The starting design is a nanobody (VHH) modelled with all three CDR loops against a patch of helices and adjoining loops on the bacterial enzyme 3-deoxy-D-manno-octulosonate 8-phosphate phosphatase, KdsC.

Target sequence: MAKHSTDLPSNSGLSNASKVQLLLLDCDGVLTDGGVTWTENGIEQKTFHIRDGLGIKLWQRAGFQVGIVTGRSSQVVKWRATELSIDFVKQGIGDKVAAVSELITSCNLDWESVAYIGDDLPDLPVIRRVGFGVAVADACLEVQEASDFTTQLPGGKGAVRETVEVLLRSRGWWKNLIEQYQGNGIA

Starting nanobody: EVQLVESGGGLVQPGRSLTLSCAASGFDVSNYRMGWYRQAPGKQRELVAAIQGARINYADSVKGRFTISRDNAKNSIYLQMNSLRPEDTALYYCAASNNIFSDDMDYWGQGTQVTVSS

Predicted starting complex, target first:
């Protein structure tokens, strides 16, 4: 069993991970834990994880892009995306495959260059198409089975950060990044 | 193993355009920080343009005139140089690094000469 923090996906999964240039994220159940919280006044709330925020910024520091593709529409998602300078935000999407296809065309990318993190059946068509499909730990069985990698952390609890670590490790960049944080002065 | 081969340099009149090409082998350009540098006689080598993933940087002196691009299928980068000036005369180098968190470049091509003169 791969239970080690430095463990990588299988050789085929590692090869796919190293080609990723665009990381696409579902929101509910991926950036959040999937909870739908309403106040008495009809205001929707969402809770995001701080480690996922840093993960997204680290991915962007590597020179790559991130996007959100969600069926729901939320001002809270817009504020989080602005805070993190997320490159693409697609809300209110009924056909995620069509939305992703349009996006990768505008970026001059192909499906092989895309990672998608999902948790539930609406994500399945995209996960089956992308070069690196990712299921969060608490994703439904069908999404886990279709994915190249299943995180150990659940949605809203660091799964996005975990995925970024895998992507950076697949290129050998994670250790270079860690050296900068260790304060060696020359990194 | 890692090789960078520049082409497309030449003699051109001011105001004209050139496209430089850099063919890479031994690595995937999509996974490396890639750039164009230039060195005029008697001057230090300077960055012209760099590309890393979707992030592009230009030297101030070339912004709006030069465009860097990458073609992953051909494993190449390009420099489109428009509105050339005599000050752009230099030996142009393709460079690459697999340490994307450092500004240092590890691999260098032989260079291609660009001369802008009437």
């Amino acid at each position: 069993m791969a239970k080690h923090s430095t463990d990588l996906p299988s050789n085929s999964g590692l090869s796919n991970a190293s080609k990723v240039q665009l990381l696409l994220l579902d929101c509910d159940g991926v950036l959040t834990d999937g909870g739908v919280t309403w106040t008495e006044n009809g205001i929707e709330q969402k809770t995001f994880h701080i480690r996922d925020g840093l993960g997204i910024k680290l991915w962007q520091r590597a020179g790559f892009q991130v996007g959100i593709v969600t069926g729901r529409s939320s001002q809270v998602v817009k504020w989080r995306a602005t805070e993190l300078s997320i490159d693409f935000v697609k809300q209110g999407i009924g056909d995620k495959v069509a939305a992703v296809s349009e996006l990768i065309t505008s970026c001059n990318l192909d499906w092989e260059s895309v990672a998608y993190i999902g948790d539930d059946l609406p994500d399945l068509p995209v996960i089956r198409r992308v070069g690196f499909g990712v299921a969060v730990a608490d994703a439904c069985l069908e999404v886990q089975e279709a994915s190249d990698f299943t995180t150990q952390l659940p949605g809203g609890k660091g799964a996005v950060r975990e995925t970024v670590e895998v992507l950076l490790r697949s290129r050998g960049w994670w250790k270079n990044l860690i050296e900068q944080y260790q304060g060696n002065g020359i990194a | 193993e890692v090789q960078l081969v520049e082409s497309g340099g030449g003699l051109v009149q001011p105001g004209r355009s050139l496209t430089l090409s850099c063919a890479a082998s031994g690595f995937d350009v999509s996974n490396y920080r890639m750039g164009w540098y230039r060195q005029a006689p008697g001057k230090q080598r300077e960055l012209v343009a760099a590309i890393q993933g979707a992030r592009i940087n230009y030297a101030d002196s070339v912004k709006g005139r030069f465009t860097i691009s990458r073609d992953n299928a051909k494993n190449s980068i390009y420099l489109q140089m428009n509105s050339l000036r005599p000050e752009d005369t230099a030996l142009y180098y393709c460079a690459a690094s697999n340490n994307i968190f450092s500004d240092d470049m590890d691999y260098w091509g032989q260079g291609t000469q660009v001369t802008v003169s009437s």

All structures and binding effects here are predictions, and experiments might show something different. Residues are numbered sequentially along each chain, not by an antibody scheme.

In CDR1, N31 hydrogen-bonds to target R171. In CDR2, A54 and R55 lie along the target stretch from G63 to Q65. In CDR3, N99 meets target N176, I100 rests on target A62 and W173, and F101 sits among target R61, W173, N176, L177 and Q180. Each mutant is built on and compared with the template, meaning the best design so far.

Q: A54 touches target Q65 and forms a backbone-to-backbone hydrogen bond with target G63. What does A54→V do?

A: Predicted binding is improved, and V54 enters the template. The contacts stay the same, so they do not explain the gain, though valine's extra methyl groups may fit more closely against Q65.

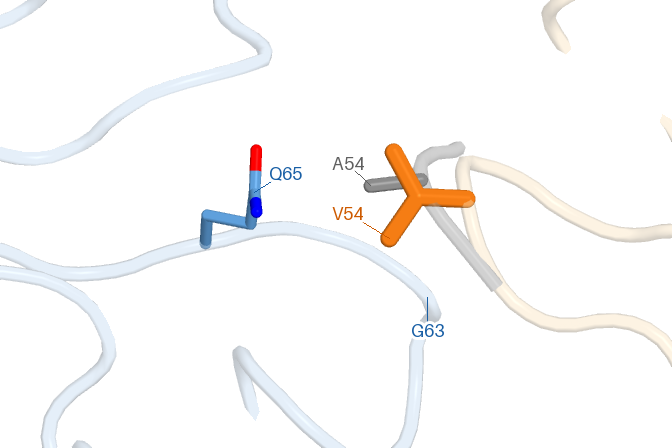
A54→V beside target G63 and Q65, with the old side chain gray, the new one orange and target residues blue. In every panel, a dashed line is a polar contact in that particular model; the text goes by what most predictions agree on, which may be fewer bonds.

Q: V54 lies against target G63 and Q65, N99 against N176, and I100 against A62 and W173. How does V54→T/N99→S/I100→F fare?

A: This mutant is expected to reduce affinity greatly, so the template stays. It cannot be placed reliably on the target. Added polarity at 54 or a bulky ring at 100 could be responsible, but no replacement is isolated.

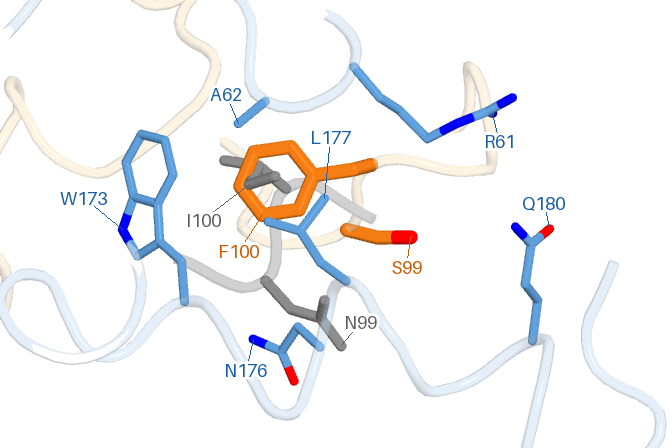
I100→F and N99→S near target A62, W173 and N176.

Q: N31 hydrogen-bonds to target R171. What follows from N31→D?

A: Predicted binding is reduced, and N31 is kept. The mutant's position on the target is uncertain. Although aspartate might seem a natural partner for arginine, it lacks the amide's hydrogen-bond donor and may cost more to withdraw from water.

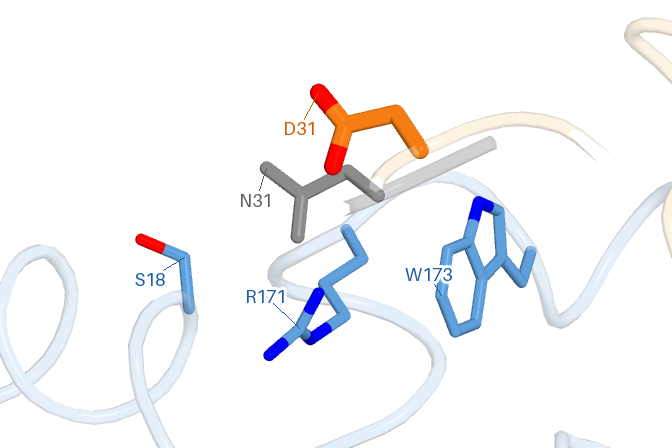
N31→D with target S18, R171 and W173.

Q: G53 only grazes target G63 and F64. What is the effect of G53→Q?

A: Predicted binding is essentially unchanged, and the template keeps glycine. Glutamine reaches target G63, F64 and W173, while binder N99 gains a hydrogen bond to the backbone of target N176. The cost of ordering a long polar side chain may offset these additions.

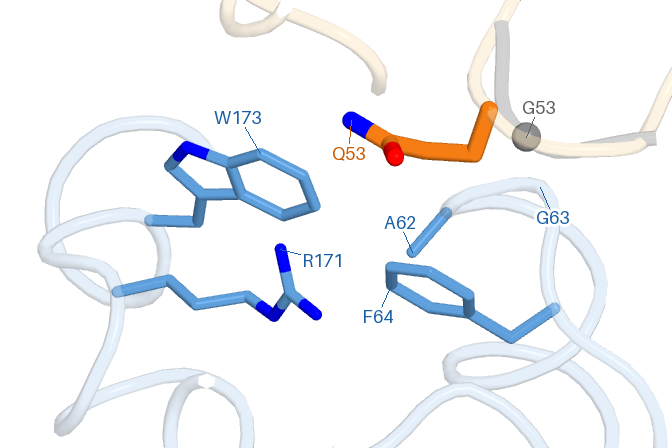
G53→Q among target G63, F64 and W173.

Q: R55 leans on target G63. How does R55→T compare?

A: Expected affinity is about the same, so R55 remains. Threonine still touches G63 and hydrogen-bonds to its backbone through both side chain and main chain, and the backbone of binder N98 bonds to target N176. The extra bonds bring no clear benefit, perhaps because they merely replace bonds to water.

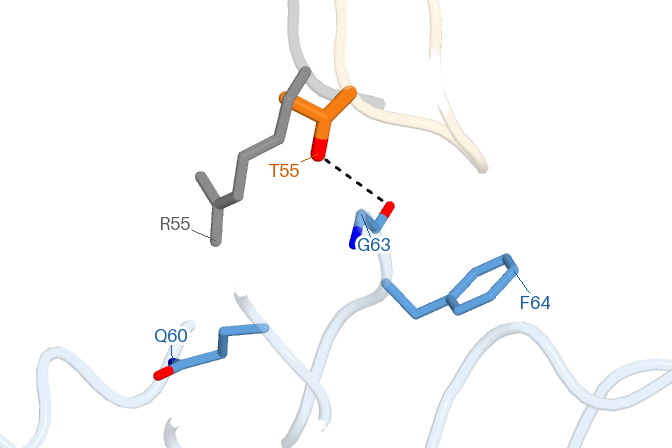
R55→T next to target Q60, G63 and F64.

Q: In the template, F101 nestles among target R61, A62, W173 and L177. What happens with F101→K?

A: Predicted binding is sharply reduced, and the replacement is dropped. No dependable bound arrangement emerges. A flexible, charged chain is probably a poor substitute for a nonpolar ring in this largely hydrophobic site.

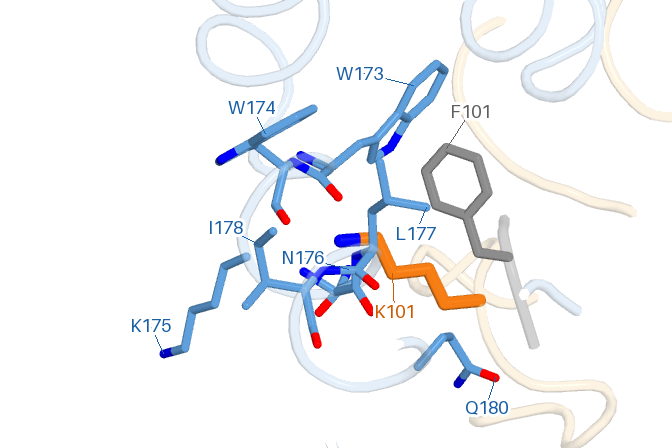
F101→K laid onto the template's pose, near target W173, N176 and L177.

Q: V54 contacts target Q65 and bonds to the backbone of target G63. What does V54→N do?

A: It is expected to reduce affinity, and valine stays. The new contacts cannot be assigned with confidence. Since valine outperforms both alanine and asparagine, the position seems to favor nonpolar bulk.

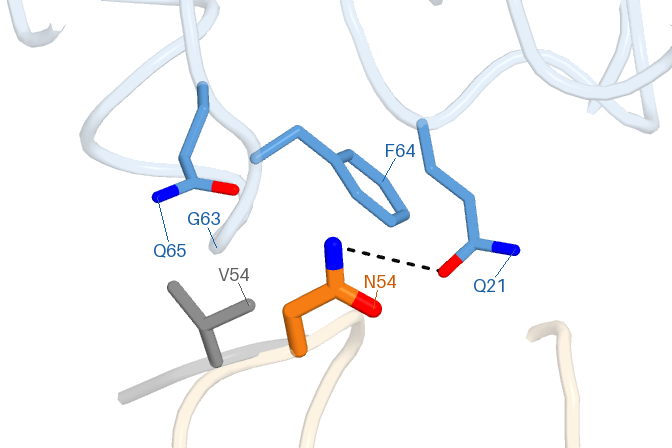
V54→N beside target Q21, G63, F64 and Q65.

Q: Q52 hydrogen-bonds to the backbone of target R61 and A62, G53 brushes target G63 and F64, and V54 meets target G63 and Q65. What comes of Q52→R/G53→P/V54→T?

A: Predicted binding is greatly reduced, leaving the template as it is. The model finds no convincing complex. Proline might distort CDR2 beside its backbone bond to target G63, but the three effects cannot be separated here.

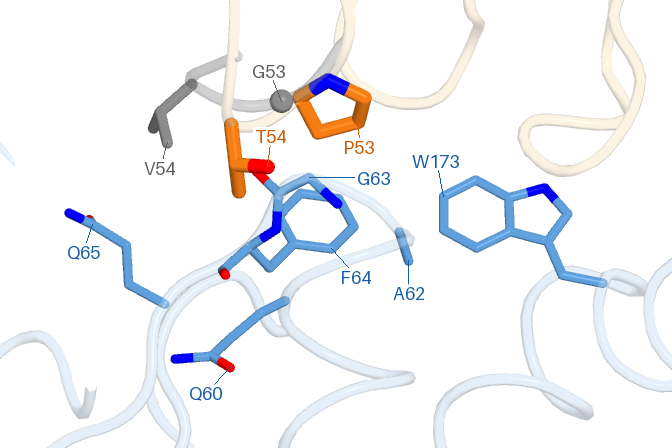
V54→T and G53→P laid onto the template's pose, by target G63, F64 and Q65.

Q: F101 lies against target R61, A62, W173 and L177. How does F101→H fare?

A: Expected affinity is much reduced, so phenylalanine is retained. This mutant has no well-defined placement. Histidine is aromatic but smaller and more polar, which, together with the lysine result, suggests that the site needs hydrophobic surface as well as shape.

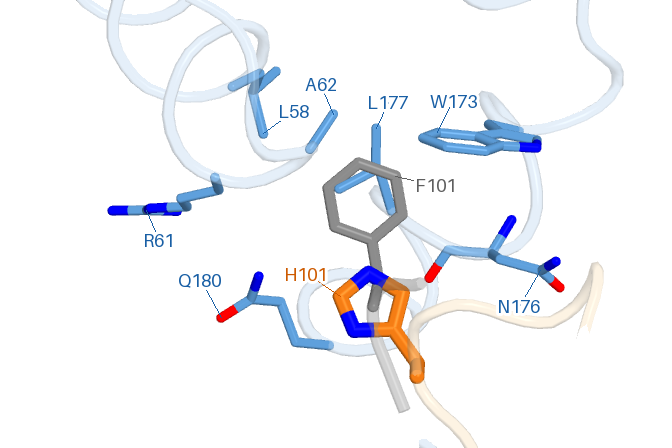
F101→H among target L58, R61, A62, W173 and L177.

Q: N99 rests against target N176. What is the effect of N99→Y?

A: Predicted binding is strongly reduced, and N99 stays. How the mutant would sit is unclear. The large ring may crowd the target helix or disturb the loop that presents binder residues 100 and 101.

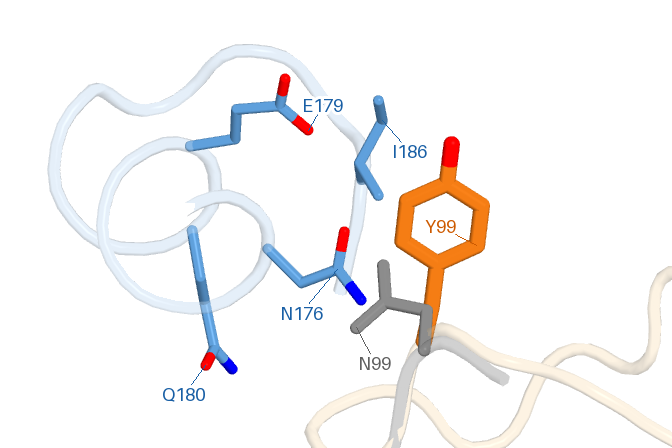
N99→Y near target N176, E179 and Q180.

Q: Q52 touches target A62 and hydrogen-bonds to the backbone of target R61 and A62. What does Q52→R do alone?

A: It is expected to enhance affinity, and R52 joins the template. Arginine gives up those hydrogen bonds and lies across target A62 and G63, while binder V54 gains contact with target F64. Closer seating of CDR2 may outweigh the lost bonds. The earlier loss with Q52→R/G53→P/V54→T therefore probably stems from the other replacements or from the combination.

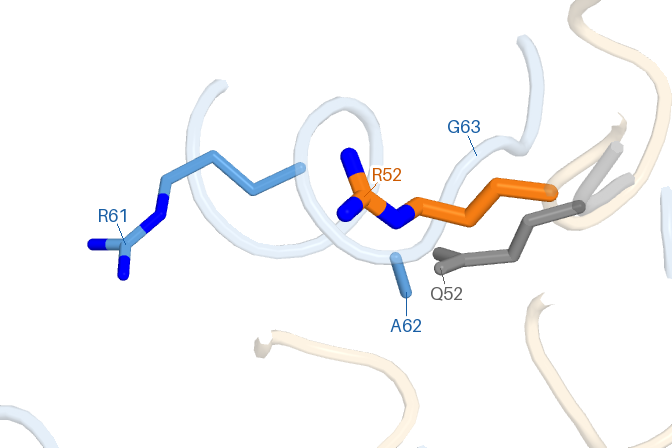
Q52→R with target R61, A62 and G63.

Q: I100 sits on target A62 and W173. How does I100→M compare?

A: Predicted binding is improved, and M100 is carried forward. Methionine has the same partners, and the backbone of binder F101 picks up a hydrogen bond to target Q180. An unbranched, flexible chain may mold better to the tryptophan and let CDR3 settle.

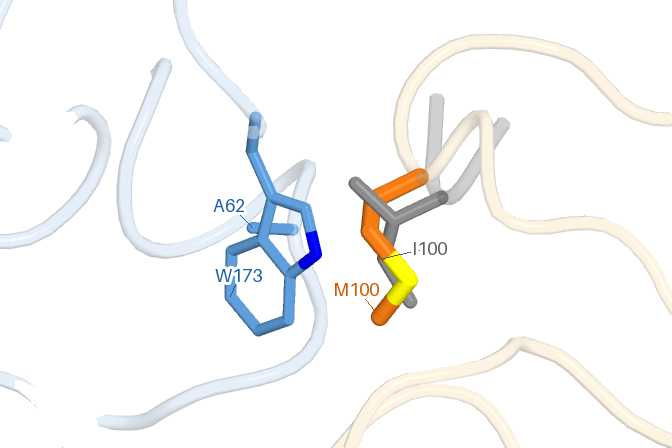
I100→M against target A62 and W173.

Q: R52 covers target A62 and G63, and N99 meets target N176. F101 contacts target R61, A62, L168, W173 and L177, with a backbone bond to Q180. What happens with R52→W/N99→P/F101→Y?

A: Predicted binding is severely reduced, and none of these replacements is kept. There is no trustworthy structure to inspect. Proline could bend CDR3, tyrosine could bury a hydroxyl among nonpolar groups, or tryptophan could be too broad for position 52.

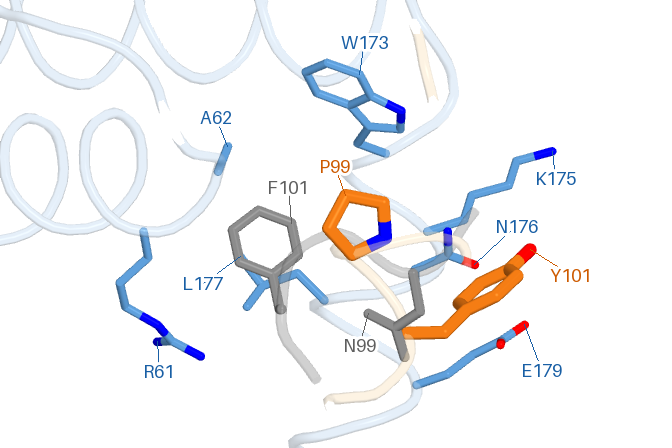
F101→Y and N99→P laid onto the template's pose, near target R61, W173, N176 and L177.

Q: G53 lightly touches target A62, G63 and F64, and N98 skims target W173 and N176. R55 now contacts target G63, bonds to the backbone of F64 and forms a salt bridge with target D87. What follows from G53→L/R55→A/N98→S?

A: The mutant is expected to reduce affinity markedly, so the template holds. Its bound orientation is unresolved. Crowding at 53 or loss of arginine's polar contacts may contribute, although both positions tolerate a different single replacement in an earlier template, and N98→S is not tested alone.

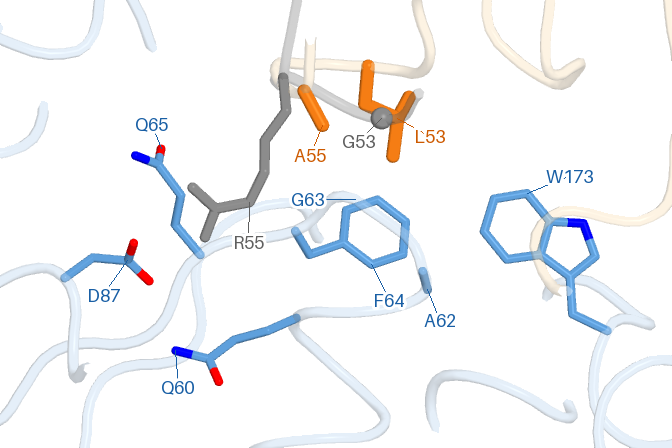
G53→L and R55→A by target G63, F64, D87 and W173.

Q: S30 has no lasting target contact. V54 touches target Q21, F64 and Q65 and bonds to the G63 backbone, while R55 engages target G63, F64 and D87. What does S30→D/V54→L/R55→K do?

A: Predicted binding is improved, and all three replacements enter the template. D30 just reaches target R171, and L54 keeps valine's contacts. K55 stays on target G63 but trades the F64 and D87 interactions for a hydrogen bond to the backbone of target Q60. Binder N31 gains a bond to the backbone of target R171 and contact with W173. Fuller nonpolar packing at 54 or better seating of CDR1 could explain the gain, but no single replacement can take the credit.

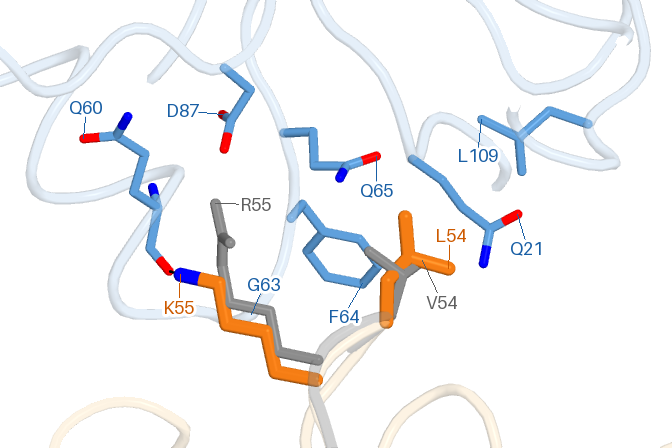
V54→L and R55→K with target Q21, Q60, G63, F64 and Q65.

The best design overall carries S30→D/Q52→R/A54→L/R55→K/I100→M. Its interface is modelled with confidence, and its predicted binding is greatly improved over the start.

Final nanobody: EVQLVESGGGLVQPGRSLTLSCAASGFDVDNYRMGWYRQAPGKQRELVAAIRGLKINYADSVKGRFTISRDNAKNSIYLQMNSLRPEDTALYYCAASNNMFSDDMDYWGQGTQVTVSS

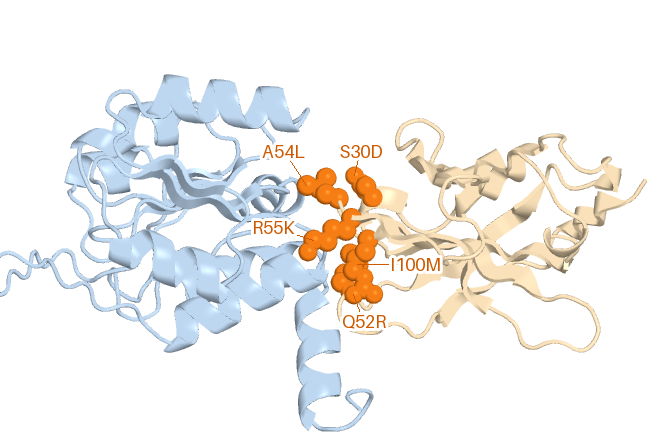
The whole final complex, with the target pale blue, the binder pale orange and side chains that differ from the start as orange spheres.

Against this target, the predictions favor a hydrophobic CDR3 tip, with phenylalanine at 101 among target L58, R61, A62, L168, W173 and L177, and methionine at 100 on target A62 and W173. In CDR2, they favor valine or leucine at 54, its backbone bonded to target G63, and arginine at 52 lying across target A62 and G63. Asparagine suits binder position 31, beside target R171, and position 99, beside target N176. Binder positions 53 and 55 allow some variation, though extra contacts there need not raise predicted affinity.

The predictions argue against lysine or histidine at 101, asparagine at 54, aspartate at 31 and tyrosine at 99. Proline at 53 or 99 and threonine at 54 also warrant caution, although that evidence comes only from combined replacements.